Nanobody swaps against a bacterial cupin protein

The target is a cupin domain-containing protein from bacteria. The site is a patch of strands and adjoining loops, and the binder is a nanobody of 124 residues. Nothing here is measured by experiment: structures and binding effects alike are computed predictions.

Target sequence: MEQLVEVINLWADEEGVSHFRDIKIPLNAHPMGGALSEPLKTSGLWFRQTEENQDLGWHPAPRRQLVVTLSGGVAELTASDGEARLIHPGDIVLVEDTFGQGHKSKAFDGLPRNSIFIALED

Starting binder: QVQLVESGGSLVQPGGSLRLSCAASGRTFSIREIGWFRQAPGKEREFVAAISLKTGITNYADSAKGRFTLSRDNTKNTVYLQMNSLKPDDTAVYYCAALLTSRVPGVPENYDYWGQGTQVTVSS

Modelled complex:
């Protein structure tokens, strides 16, 4: 069985149109058991809560970051190419649409969410 | 590769109950959601209900809300659709389908694997 972590990637093309793709982060077996990816450098981390019935219009990502949904409801993210994805607790989104039209987000089921935003250093 | 096998379809009287099963095999750890669809003769395939295998969160079509309940048995890689208060309009072939991506459920084109279907007939 291949060991990996799946990440949903929201990115912007040269014209500023955002798109989804799926990334797989490989994990290497660890001598003490389990598996570990190569390290990622980070520059900051935020704990975030969204309110009930959250609905944000078009906006680009403030920076290149991971959004890790910890608990709560399901988010719907819509890219400017028209594709939508449902983000469940446990999903990881790499948000890289830092220019262009960006994306929309809303509470698909109307419930609040808890998440972590992790700014990636490059 | 994922294989899905539906079972439990039967002839039942109006007001009756039926439980459908969707048994998954193969690379089942890759499945994010199992959805149920149905298709009556001469009609398009329509969404009935879906369950996230990651979180257990369920979604139901309006025609199913309050009457149908999804559940799962992780030890058997099986999802169940409990159908109560059945009506003649529920007569259809019921299909389960596996969604392996974060694409929106309820859209048949987003599902990666399909079972062969099980017939449910509701008549007096």
């Amino acid at each position: 069985m291949e060991q990996l972590v799946e990440v949903i990637n929201l990115w912007a093309d040269e014209e500023g149109v955002s798109h989804f793709r799926d990334i797989k982060i490989p994990l290497n077996a660890h001598p003490m058991g389990g598996a570990l990816s190569e390290p990622l450098k980070t520059s900051g981390l935020w704990f975030r809560q969204t309110e009930e019935n959250q609905d944000l219009g078009w906006h680009p990502a403030p920076r290149r970051q991971l959004v890790v949904t910890l608990s709560g409801g399901v988010a719907e993210l819509t890219a400017s190419d028209g594709e939508a994805r449902l983000i469940h607790p446990g999903d990881i989104v790499l948000v890289e649409d830092t220019f262009g039209q960006g994306h929309k987000s809303k509470a698909f089921d109307g419930l609040p969410r808890n998440s972590i935003f992790i700014a990636l250093e490059d | 590769q994922v294989q899905l096998v539906e079972s439990g379809g039967s002839l039942v009287q109006p007001g009756g109950s039926l439980r459908l099963s969707c048994a998954a095999s193969g690379r089942t750890f890759s499945i994010r959601e199992i959805g149920w669809f149905r298709q009556a003769p001469g009609k398009e395939r329509e969404f009935v209900a879906a369950i996230s295998l990651k979180t257990g969160i369920t979604n139901y079509a309006d025609s199913a809300k309050g009457r149908f309940t999804l559940s799962r048995d992780n030890t058997k890689n099986t999802v169940y659709l409990q159908m109560n208060s059945l009506k003649p309009d529920d007569t259809a072939v019921y299909y389960c389908a596996a969604l392996l991506t974060s694409r929106v459920p309820g859209v048949p084109e987003n599902y990666d694997y399909w079972g062969q279907g099980t017939q449910v007939t509701v008549s007096s």

Numbering runs sequentially along each chain, without an antibody scheme. At the start, all three binding loops (CDRs) reach the target. Binder R32 in CDR1 and K54 in CDR2 form salt bridges with target D91, and binder T55 rests against target H88. In CDR3, binder residues 102 to 105 lie along the target strand carrying A84, R85 and L86. Each trial modifies the running best, initially this design, and swaps are carried forward only if they improve the prediction.

Trial 1. Does T to V at position 101 strengthen, weaken or preserve binding to the target?

Prediction: It weakens binding, by this estimate. Binder T101 in CDR3 has no lasting target contact, yet replacing its hydroxyl with a methyl leaves the binder without a reliable placement. The contacts do not explain why.

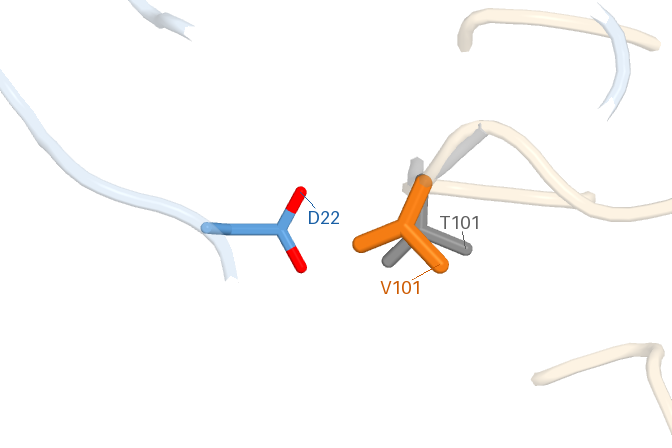
T to V at position 101 near target D22, with the old side chain gray, the new one orange and target residues blue. These views use one predicted model apiece and draw its polar contacts as dashes; the description keeps to bonds found in a majority of the models.

Trial 2. Is the variant with F to Y at position 29 worse at binding than the running best?

Prediction: No, it is about equivalent. Neither ring at this CDR1 position steadily touches the target. Elsewhere, binder I57 gains contact with target D109 while binder T55 loses its packing against target H88. The swap is not kept.

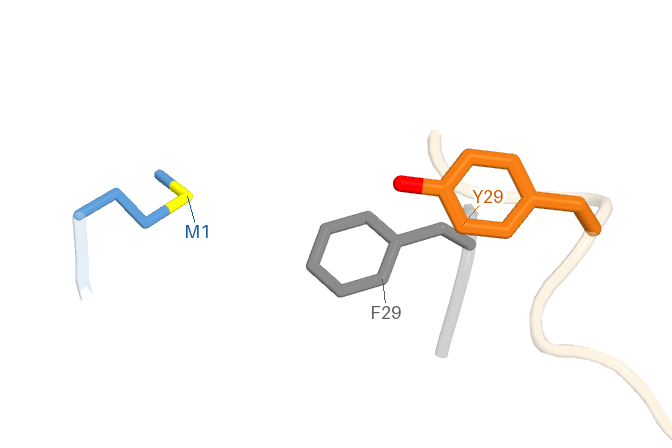
F to Y at position 29, with target M1.

Trial 3. Do S to V at position 52, T to V at position 55 and R to F at position 103 make the binder stick better?

Prediction: No, they make computed binding worse. In CDR2, binder S52 grazes target H88 and binder T55 rests against it, while R103 in CDR3 lies against target R85. With all three made hydrophobic, no dependable complex emerges. Losing polar groups beside polar target residues may hurt, but no single swap can be blamed.

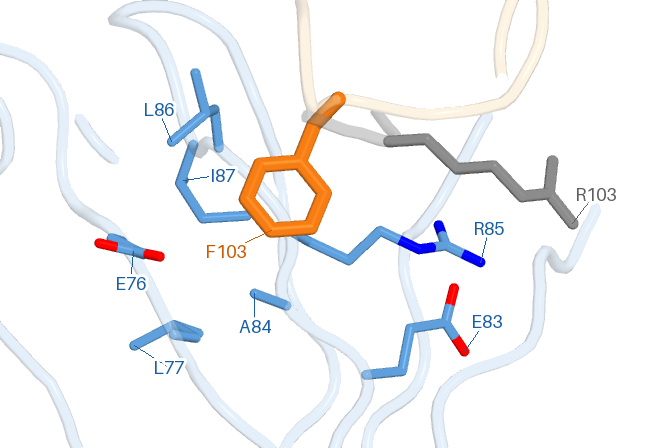
R to F at position 103, overlaid on the earlier pose, with target residues including E83, A84, R85 and L86.

Trial 4. Would S to M at position 102 likely compromise the binder's hold on the target?

Prediction: Yes, it likely would. Binder S102 nestles against target I8 and R85, hydrogen bonds to that arginine, and makes a backbone-to-backbone hydrogen bond with target L86. The methionine variant cannot be placed with confidence, suggesting that a longer side chain does not fit where the backbones meet.

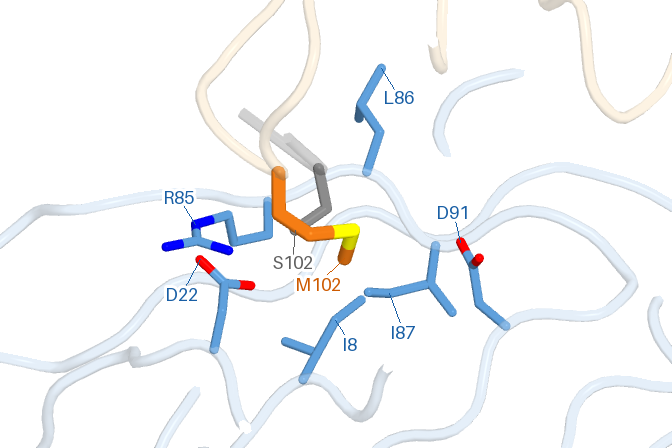
S to M at position 102, overlaid on the earlier pose near target I8, R85 and L86.

Trial 5. What is the best estimate for R to D at position 103: stronger, weaker or unchanged binding?

Prediction: Weaker, by this estimate. Binder R103 lies against target R85 despite their shared positive charge, so an acid might seem a natural partner. Yet the aspartate variant has no convincing bound arrangement. Its short side chain may give up useful packing, or its charge may be repelled by nearby target E83.

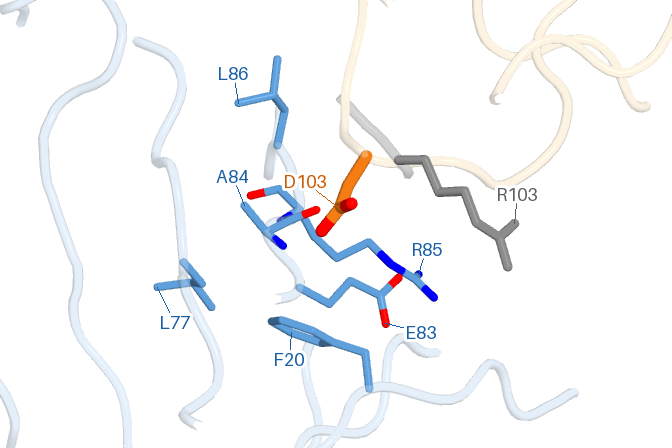
R to D at position 103, overlaid on the earlier pose near target E83, A84 and R85.

Trial 6. Does the variant with S to F at position 102 bind less well than the running best?

Prediction: Yes, it is expected to be worse. The serine's close fit against target I8, R85 and L86 gives way to an uncertain placement. As with methionine, crowding is a plausible cause, here from a rigid ring.

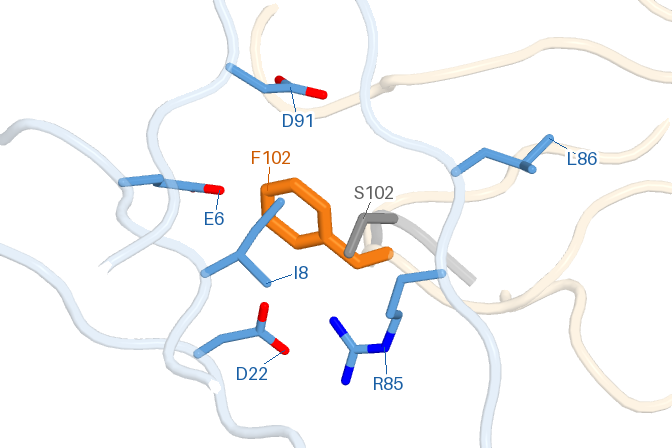
S to F at position 102, overlaid on the earlier pose near target I8, D22, R85 and L86.

Trial 7. Does the binder stick better with S to T at position 102, R to V at position 103 and V to I at position 104?

Prediction: No, modelled binding gets worse. The original CDR3 residues follow the target strand, with binder V104 touching target A84 and L86. The variant yields no trustworthy contacts. Extra branching or bulk may disturb the backbone pairing, though the three effects cannot be separated.

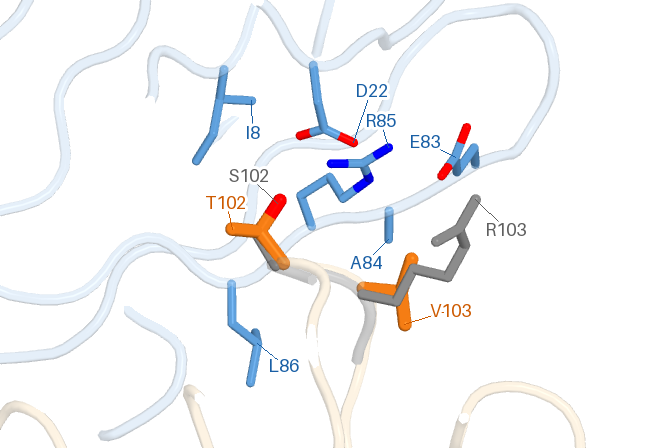
S to T at position 102 and R to V at position 103, overlaid on the earlier pose near target I8, A84, R85 and L86.

Trial 8. Would E to D at position 33, N to L at position 59 and R to K at position 103 likely loosen the binder's hold?

Prediction: Unlikely; the hold is expected to tighten greatly. In CDR2, binder N59 only brushes target F108, whereas leucine settles against it, a good match of hydrophobic surfaces. Binder K103 keeps the packing against target R85 without the close approach of like charges. Position 33 in CDR1 has no steady contact before or after. Target H88 also gains a hydrogen bond from binder T55 and packing from binder I57. Better packing and less repulsion may both contribute, but no swap is tested alone. All three enter the running best.

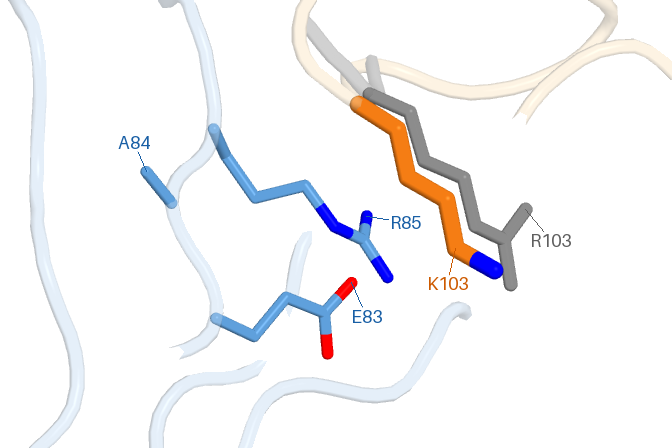
R to K at position 103, with target E83, A84 and R85.

Trial 9. Does G to S at position 106 strengthen, weaken or preserve binding?

Prediction: It strengthens binding, by this estimate. Neither residue at this CDR3 position keeps a target contact, so the contacts offer no explanation. Serine is less flexible than glycine and might steady the loop. The swap is carried forward.

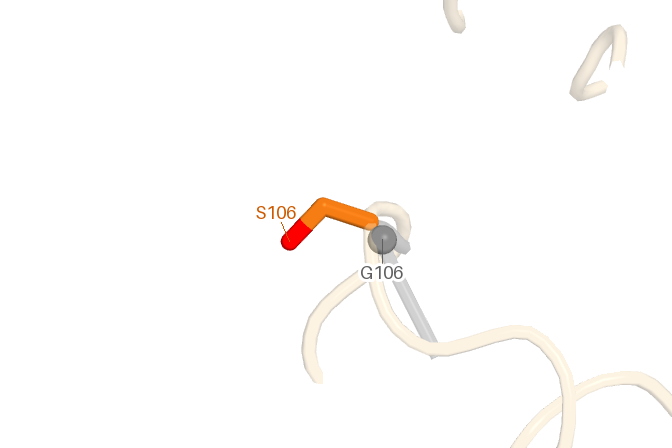
G to S at position 106, with no target residue near enough to draw.

Trial 10. Is the variant with S to E at position 102 a poorer binder than the running best?

Prediction: Yes, it is computed to be far worse. Serine fits against target I8 and hydrogen bonds to target R85 and L86, whereas the glutamate variant finds no reliable seat. Glutamate could in principle pair with that arginine, but its size probably matters more here than its charge.

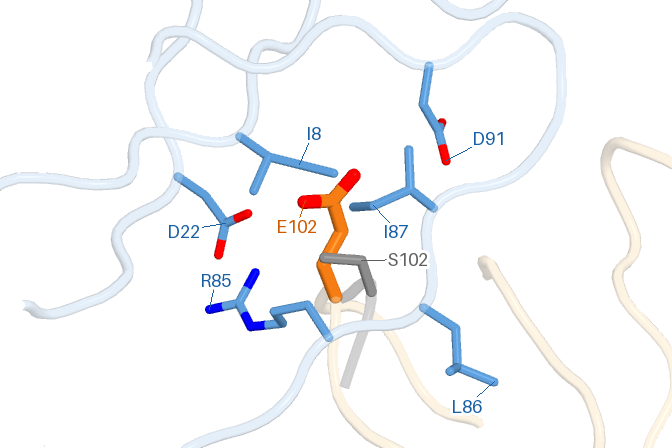
S to E at position 102, overlaid on the earlier pose near target I8, D22, R85 and L86.

Trial 11. Do S to W at position 52, S to L at position 102 and P to A at position 105 help the binder stick?

Prediction: No, they make predicted binding much worse. Beforehand, binder S52 skims target H88, while binder S102 and P105 both engage target L86. Afterward, the binder's position is uncertain. Crowding at position 102 would fit the earlier single swaps, but the bulky tryptophan or the loss of rigid proline could also contribute.

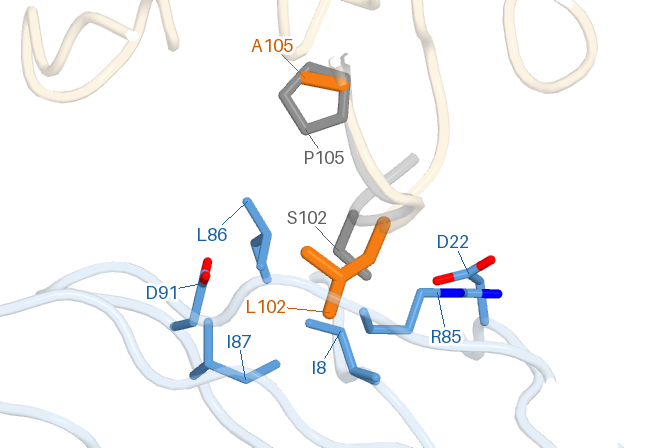
S to L at position 102 and P to A at position 105, overlaid on the earlier pose near target I8, R85 and L86.

Trial 12. Is K to R at position 54 likely to compromise the hold on the target?

Prediction: Unlikely; the modelled hold tightens. Binder K54 in CDR2 forms a salt bridge with target D91. Arginine keeps it, adds a hydrogen bond to the backbone of target P89, and lies against target G90. Its broad, flat charged group has more hydrogen bond donors, which seems to suit this turn of the target. The swap joins the running best.

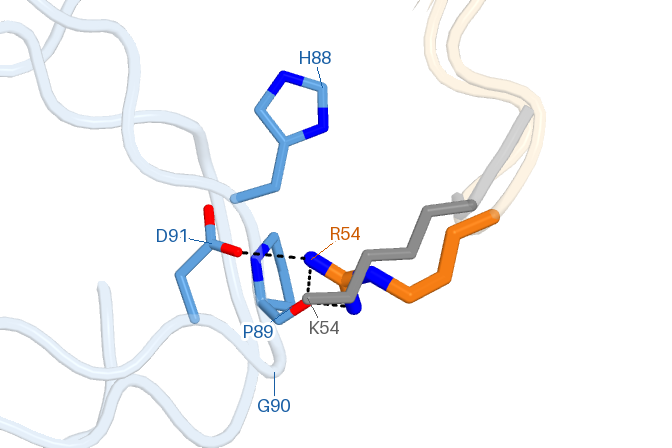
K to R at position 54, with target H88, P89, G90 and D91.

Trial 13. Taken together, do R to L at position 54, T to R at position 101 and S to Y at position 102 strengthen, weaken or preserve binding?

Prediction: They weaken it greatly, by this estimate, and no credible complex remains. Leucine cannot supply the salt bridge that binder R54 makes with target D91. Binder T101, now lightly touching target D22, becomes much larger, as does binder S102 beside target R85 and L86. Lost charge pairing and crowding are both plausible causes.

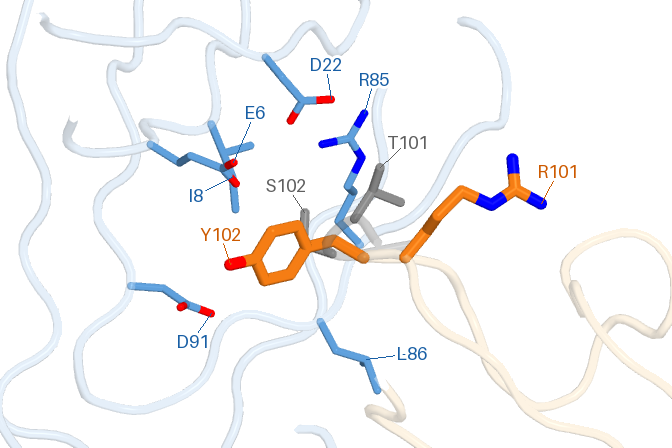
T to R at position 101 and S to Y at position 102, near target I8, D22, R85 and L86.

Trial 14. Is the variant with F to A at position 29, L to R at position 59 and S to L at position 102 worse than the running best?

Prediction: Yes, its expected binding is far worse. Binder F29 has no steady target contact, but binder L59 rests on target F108 and binder S102 pairs with target L86. The variant's placement is too doubtful to show new contacts. A charge at a hydrophobic contact and added bulk at position 102 could each be responsible.

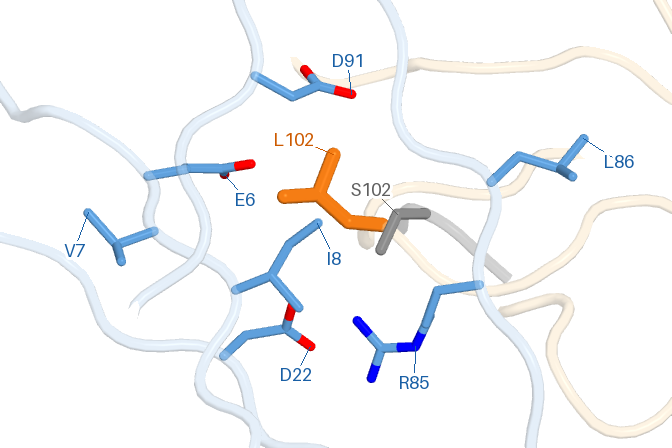
S to L at position 102, near target I8, D22, R85 and L86.

Trial 15. Does P to H at position 105 make the binder stick better?

Prediction: No, computed binding becomes much worse. Histidine keeps the proline's contact with target L86 and also reaches target F108. However, binder V104 loses contact with target L86, and binder T55 loses both its hydrogen bond and its packing with target H88. Proline may hold CDR3 in a shape that supports the wider interface.

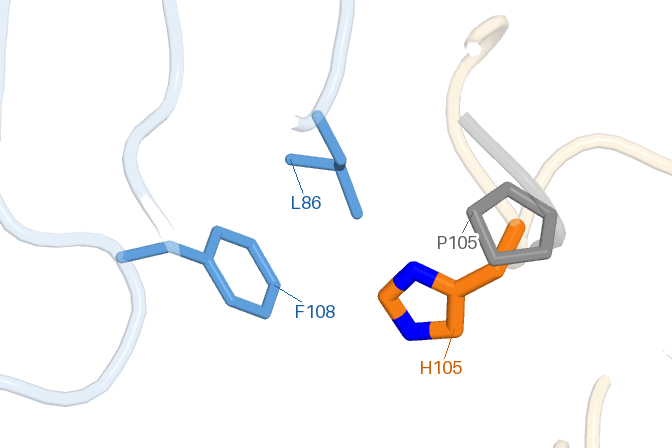
P to H at position 105, with target L86 and F108.

The overall best is the design from trial 12, predicted to bind far better than the start, with a confidently modelled interface. It carries E to D at position 33, K to R at position 54, N to L at position 59, R to K at position 103 and G to S at position 106.

Final binder: QVQLVESGGSLVQPGGSLRLSCAASGRTFSIRDIGWFRQAPGKEREFVAAISLRTGITLYADSAKGRFTLSRDNTKNTVYLQMNSLKPDDTAVYYCAALLTSKVPSVPENYDYWGQGTQVTVSS

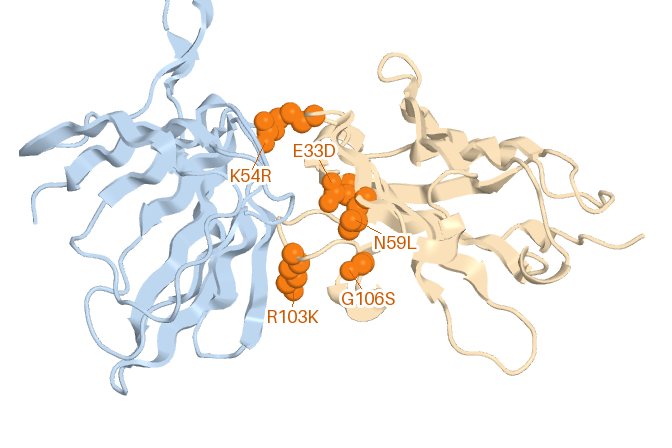
The whole final complex, with the target pale blue, the binder pale orange and side chains that differ from the start as orange spheres.

Against this target, the predictions favor a CDR3 that fits closely along the strand from target A84 to L86. That means a small serine at binder position 102, a long side chain such as lysine at 103 against target R85, and compact, nonpolar binder V104 and P105 against target L86. Serine is preferred to glycine at binder position 106, despite making no steady contact.

Around that core, they favor arginines at binder positions 32 and 54 to pair with target D91, a hydroxyl-bearing threonine at 55 for target H88, and hydrophobic side chains at 57 and 59, the first for target V74 and H88 and the second for target F108. They disfavor larger residues at binder position 102, valine at 101, aspartate at 103 and histidine at 105.